Mutating a nanobody against a CO dehydrogenase flavoprotein C-terminal domain

The target is the CO dehydrogenase flavoprotein C-terminal domain-containing protein from Actinomycetes.

Target sequence: MRDRQSYQFALASAAVALDIVAGTIRGARVAVGGVATVPWRLPAVERELQGRPIDAGLFRRAGELSVAGAQPLRENGFKVELLQRTVERQLATVAAMP

Starting nanobody: QVQLQESGGGLVQAGGSLRLSCAASGSISSIRKMGWYRQAPGKEREFVAGIDRSGGTNYADSVKGRFTISRDNAKNTVYLQMNSLKPEDTAVYYCAVSTFLYLGFDFWEPEDMNYWGQGTQVTVSS

Computed backbone of the complex, before any changes:
């Protein structure tokens, strides 16, 4: 009804970067937040990825870690799940880039 | 591993020009973007100019119109042409590269670069 759903999707965003050498993640950058200039870096997620081989289960766990400690309210529970899945999906996409 | 060697720094009078070079060696096929950063005494390292794999360029506001980044792929070398130099451009200039594959919004923060040169001093006298 209001255009809050499209704004809410923009606020549930992630940026990921992987340094991959011979199938192993040598470094990771993971941040979440809106399109504003202050994304929230997630060092715990970065540490979980570092030193590990590329793996779909690892990316799922990274998604889960990215929202750990979030308190989903009734109104924003879908944002937490959307963010978790976005992190997982973007990691898989980046890992498959040529 | 990527190794970076800067050259071209020196002393120049205000209004003058310098051209910095950064030659990359080692695992150069993994380089995704290259940039120049600078650090003046007592200040934090700041972004100056960058070029990505597609040739897209980015500049800090303080250097737009005066500095130009370019790349010579045959020599694996990136250049920073610095014109109309001012005393406030005085700093140690660092070449840096990132081998990260990235998706989503992008930042040119120093922490996003994983290989650094040792730096070259640029001094602009008035």

All structures and binding effects described here, however believable, are computed and have not been measured.

1. The first design carries L101->M in the nanobody's CDR3 loop and ranks about level with the starting sequence, which remains the current lead. Like leucine, methionine rests against target M97 and keeps a main-chain hydrogen bond to target L18, so the two hydrophobic residues appear to do the same job. Binder F107 also picks up a contact with target R29, without evident benefit.

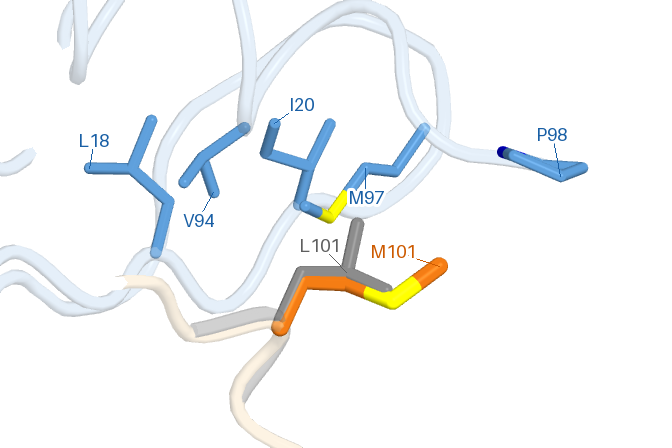
L101->M near target L18, V94 and M97, with the old side chain gray, the new one orange and target residues blue. The close-ups each come from a single predicted structure, whose polar contacts are dashed; the text counts only contacts that most of the models share.

2. With F100->M and E111->D in CDR3, predicted binding is essentially unchanged, and neither mutation is kept. Binder F100 covers target strand residues A17, L18, D19, G27, A28 and R29, and methionine reaches all but G27. Binder D111 adds a salt bridge to target R41, while binder T99 loses its hydrogen bond to target D19. Gains and losses may cancel.

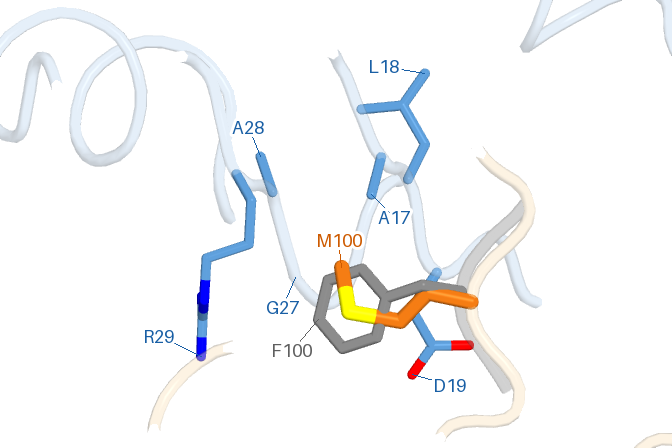
F100->M beside target A17 to D19 and G27 to R29.

3. F107->H ranks about the same as the current lead and is not carried forward. The phenylalanine lies against target P39, whereas the more polar histidine finds no lasting partner. That contact therefore seems to contribute little.

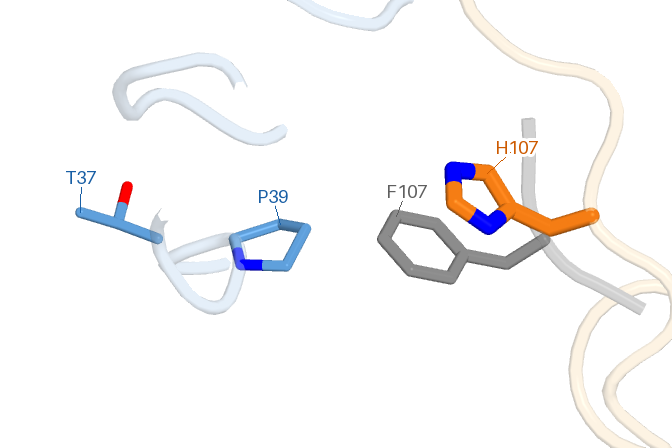
F107->H with target T37 and P39.

4. Combining F100->M, Y102->F and F105->R weakens predicted binding. Binder F102 still meets target A17, but M100 misses target L18 and D19, and binder L103 loses target M97. At binder position 105, arginine gives up target A14, A15 and A31 and hydrogen-bonds to the backbone of target V35. Reduced nonpolar packing is a plausible cause, though no single mutation can be blamed.

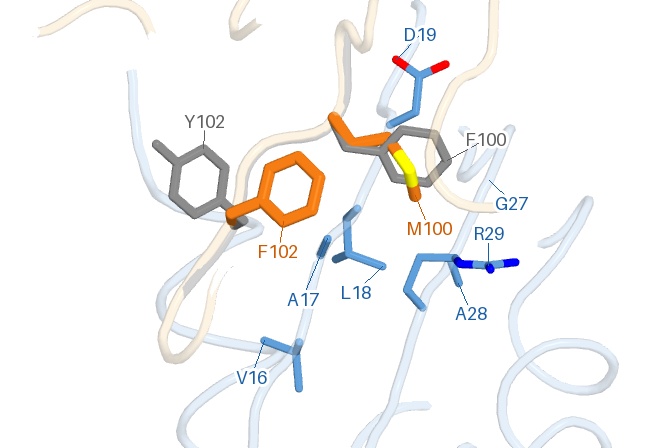
F100->M and Y102->F with target V16 to D19 and G27 to R29.

5. The design with T99->S and G104->D ranks far worse. In the current lead, binder T99 hydrogen-bonds to target D19, and G104 just grazes target A14, A15 and Q90. The mutant cannot be placed reliably on the target, so there are no new contacts to interpret. Serine retains a hydroxyl, while aspartate adds bulk and charge where there was no side chain, making it the likelier suspect.

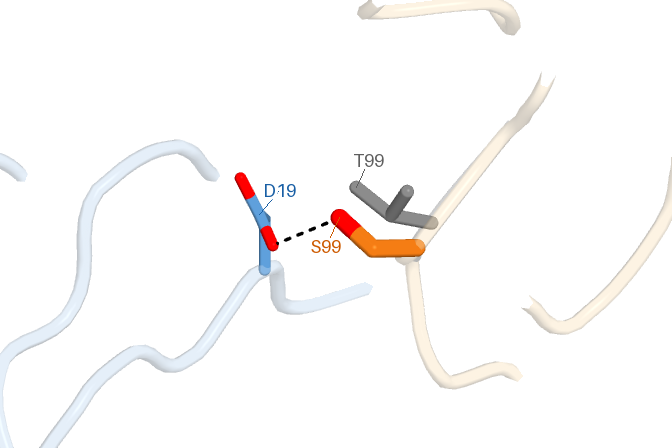
T99->S next to target D19.

6. L101->D together with G104->T makes predicted binding much weaker, and no dependable bound arrangement emerges. Aspartate would put a charge where leucine meets the hydrophobic target M97. Threonine may crowd the space at binder position 104 or restrict a backbone shape that glycine allows. Either could account for the result.

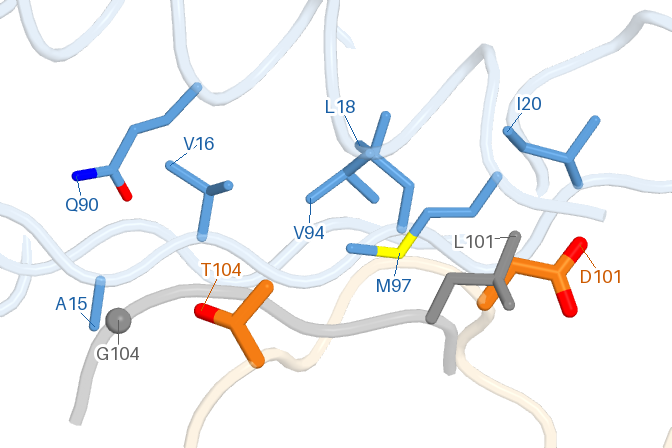
L101->D and G104->T laid onto the current lead's pose, with target A15, L18, Q90 and M97.

7. On its own, F100->D ranks far worse. The aromatic ring that spans target A17 to D19 and G27 to R29 gives way to a short carboxylate, and the nanobody's position becomes uncertain. Losing that broad cover probably matters, and repulsion from target D19 may add to the cost.

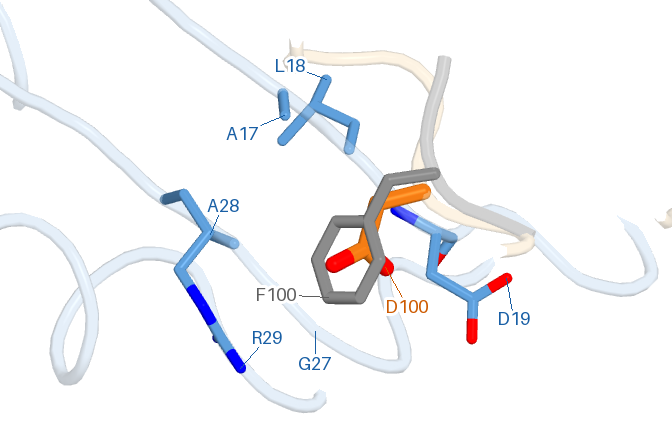
F100->D overlaid on the current lead's pose, among target A17, D19, A28 and R29.

8. Pairing F100->H with L101->E gives weaker predicted binding. Binder H100 only brushes target D19, and E101 trades its contacts with target L18 and M97 for a backbone hydrogen bond to D19. The nanobody shifts: its Y102 spreads onto target L18, D19 and G27, but its T99 and L103 lose their hydrogen bonds to target D19 and V16, respectively. This polar pair seems unable to hold the loop in register.

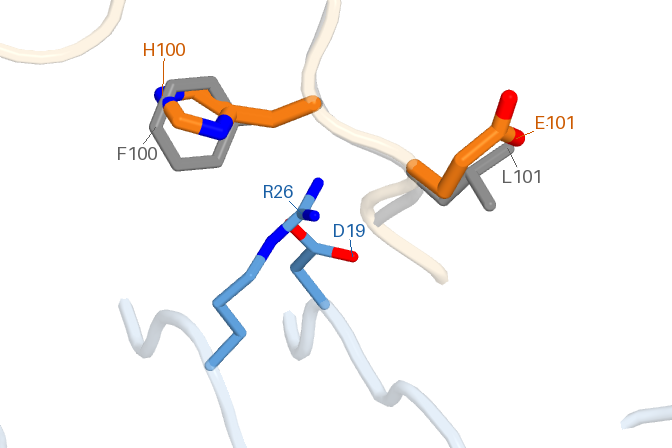
F100->H and L101->E near target D19 and R26, with the old binder laid onto the new pose.

9. With L101->I and Y102->A, the design ranks better and becomes the current lead. Binder I101 keeps the main-chain bond to target L18 and now touches target helix residue V94 as well as M97. A102 still meets target A17, so that contact needs no ring. Elsewhere, binder F107 gains target R29 and binder F105 loses target A14. A snugger branched side chain, less bulk next to it, or both could explain the gain.

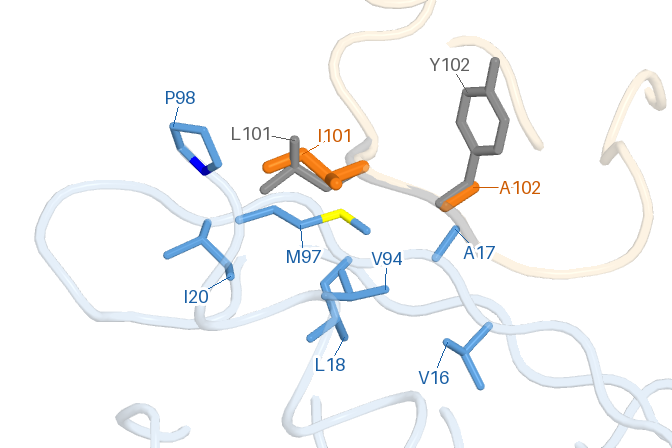
L101->I and Y102->A with target A17, L18, V94 and M97.

10. Introducing F100->N, F105->Y and F107->Q leaves predicted binding far weaker. In the current lead, binder F107 lies across target A15, V16, A17, R29, A31 and R41, a much broader role than it had at the start. The mutant has no trustworthy placement, but replacing the well-packed rings of F100 and F107 with polar amides probably strips away much of the hydrophobic interface.

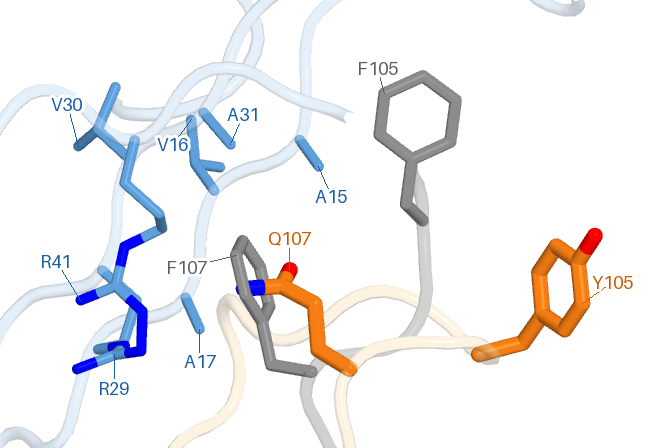
F105->Y and F107->Q laid onto the current lead's pose, with target A15 to A17, R29, A31 and R41.

11. E111->D, this time alone, makes no appreciable difference to the ranking and is not kept. Either acid forms a salt bridge with target R41, and D111 adds a backbone hydrogen bond to target R29. Side-chain length appears unimportant at this position.

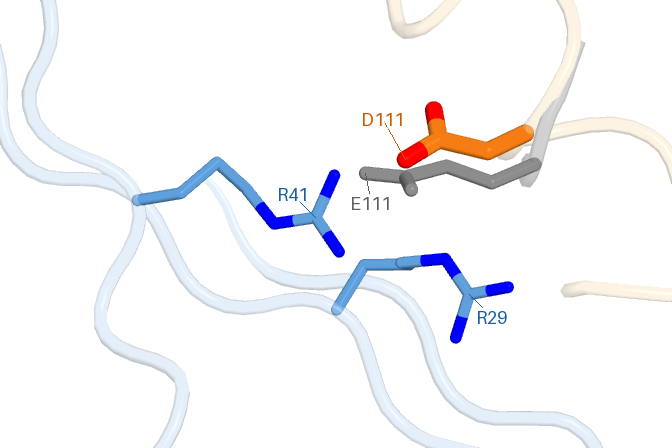
E111->D with target R29 and R41.

12. The mutations L103->S and F105->L produce a design that ranks worse. Binder S103 preserves the main-chain bond to target V16 and hydrogen-bonds to target Q90, but forfeits leucine's packing against target helix residues Q90, T93 and V94. Binder L105 scarcely reaches target A15 and P39, and binder F107 loses target R29. The new hydrogen bond apparently cannot repay the lost packing.

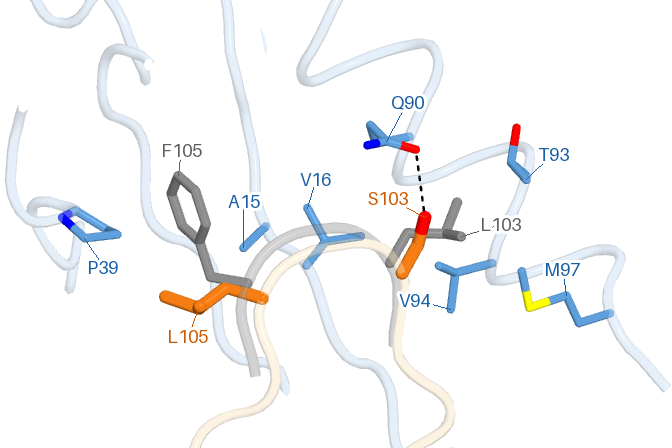
L103->S and F105->L with target A15, P39, Q90, T93 and V94.

13. After A102->K, predicted binding is weaker. Lysine contacts target A17 just as alanine does, and binder F105 even regains target A14, so the contacts do not explain the drop. One possibility is that a positive charge is poorly accommodated beside this nonpolar stretch of strand.

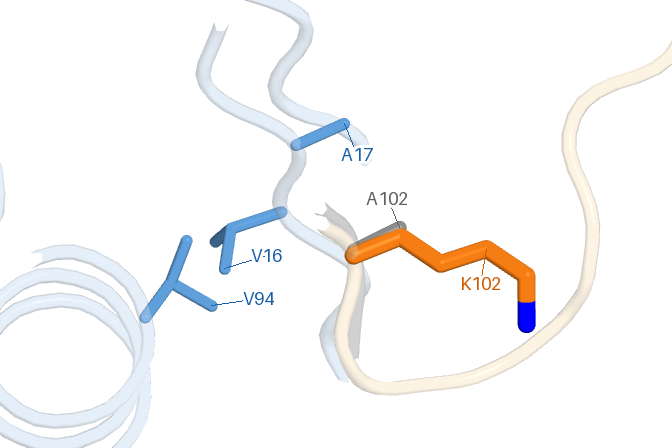
A102->K near target V16, A17 and V94.

14. T99->Q strengthens predicted binding, and this design takes over as the current lead. Threonine hydrogen-bonds to target D19, whereas glutamine bonds to target R26. Its longer side chain ends in an amide that can accept a hydrogen bond from arginine, and the extra reach may be what helps.

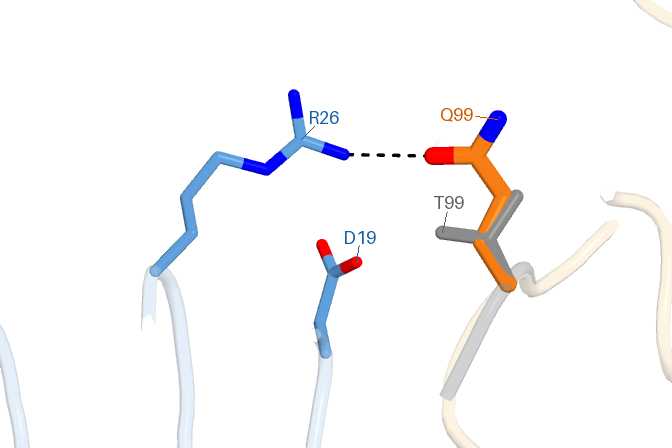
T99->Q with target D19 and R26.

15. The design carrying D112->E in CDR3 ranks far worse. Binder D112 forms salt bridges with target R29 and R41, but glutamate makes only glancing contact with R29. Binder F107 also loses target V30 and R41. Since the charge is unchanged, the likely problem is geometry: an extra methylene moves the carboxylate out of position for both arginines.

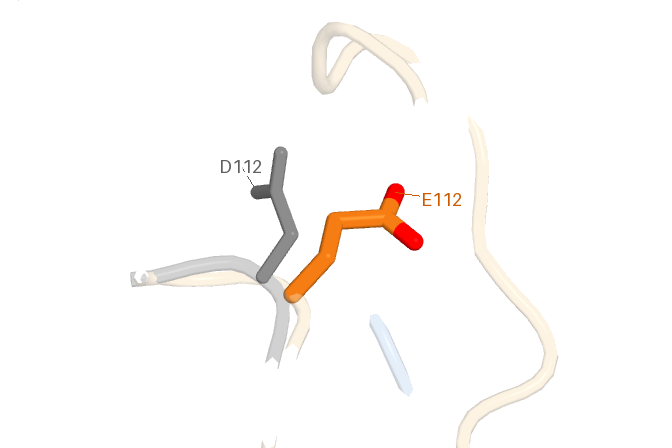
D112->E, with the old binder laid onto the new pose.

16. When F100->D, L103->S and D112->Q are combined, predicted binding is much weaker, and no credible complex is obtained. The mutations remove the ring lying on the target's strands, the leucine against its helix and the charge paired with its arginines. F100->D was very damaging alone, so this design says little about the other two.

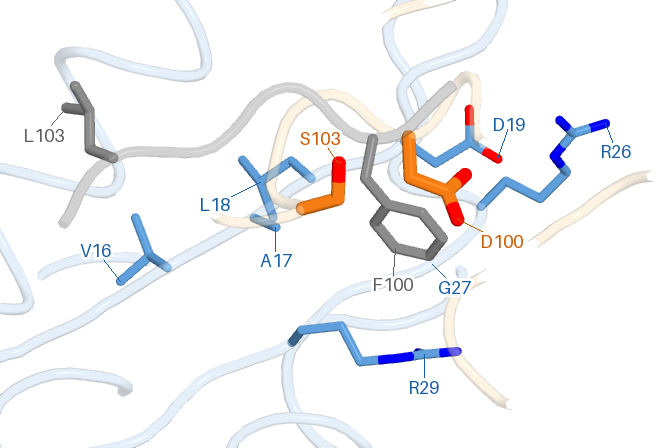
F100->D and L103->S overlaid on the current lead's pose, with target V16 to D19, R26 and R29.

17. S30->R in CDR1, joined by F105->A and N114->H in CDR3, ranks better, and all three enter the current lead. Binder S30 has no stable partner, but R30 forms a salt bridge with target D19 and a hydrogen bond to the backbone of target I20. Binder H114 keeps asparagine's hydrogen bond to D19 and also presses against it. Binder A105 gives up the ring's packing and merely skims target A15, while binder Q99 loses target R26 and F107 loses target V30. The gains around D19 plausibly outweigh these losses, though the mutations are not tested separately.

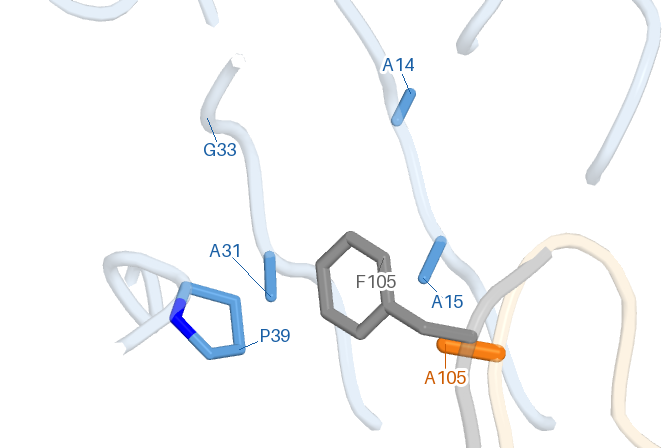
F105->A with target A14, A15, A31 and P39.

18. F100->K ranks far worse than the current lead. Lysine still lies along target A17, L18 and D19 but no longer reaches G27, A28 or R29, and added packing between binder D112 and target R29 does not compensate. A narrow, charged side chain seems unable to bridge both strands, perhaps partly because R29 repels it.

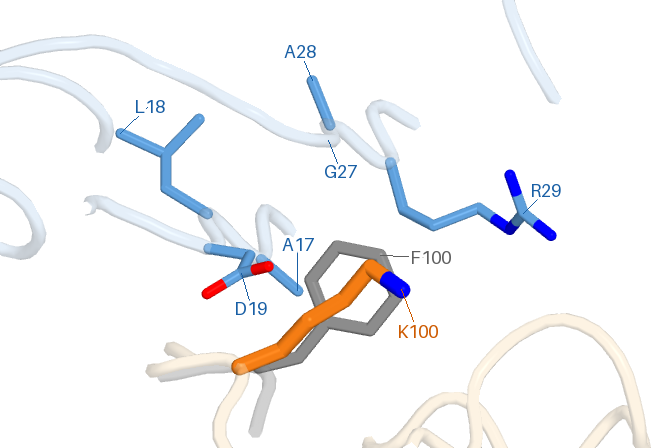
F100->K beside target A17 to D19 and G27 to R29.

Design 17 is the best overall. It carries S30->R, T99->Q, L101->I, Y102->A, F105->A and N114->H, ranks far better than the start, and has a confidently predicted interface.

Final nanobody: QVQLQESGGGLVQAGGSLRLSCAASGSISRIRKMGWYRQAPGKEREFVAGIDRSGGTNYADSVKGRFTISRDNAKNTVYLQMNSLKPEDTAVYYCAVSQFIALGADFWEPEDMHYWGQGTQVTVSS

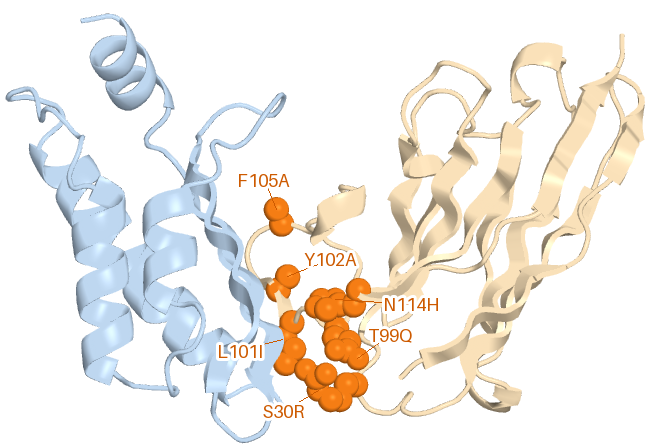
The final complex, with the target pale blue, the binder pale orange and side chains that differ from the start as orange spheres.

Against this target, the predictions favor a CDR3 that pairs its backbone with target V16 and L18 and surrounds that pairing with hydrophobic side chains. Binder position 100 calls for a large nonpolar residue spanning both strands, with phenylalanine retained and methionine apparently tolerated. Binder I101 and L103 cover the target's helix and neighboring M97, and alanine suffices at 102. Binder F107, replaceable at first, packs broadly in the later designs, whereas the best design manages without a ring at 105.

Around this core, the predictions favor well-placed polar partners. Binder position 112 needs aspartate to engage target R29 and R41, while 111 accepts either acid. Glutamine is preferred to threonine at 99, although its hydrogen bond does not persist, and binder R30 and H114 both engage target D19, with their separate contributions unknown. The changes to avoid are a charge at binder position 100, lysine at 102 and glutamate at 112. On the less direct evidence of combined mutations, acids at 101, serine at 103 and replacements for G104 are also disfavored.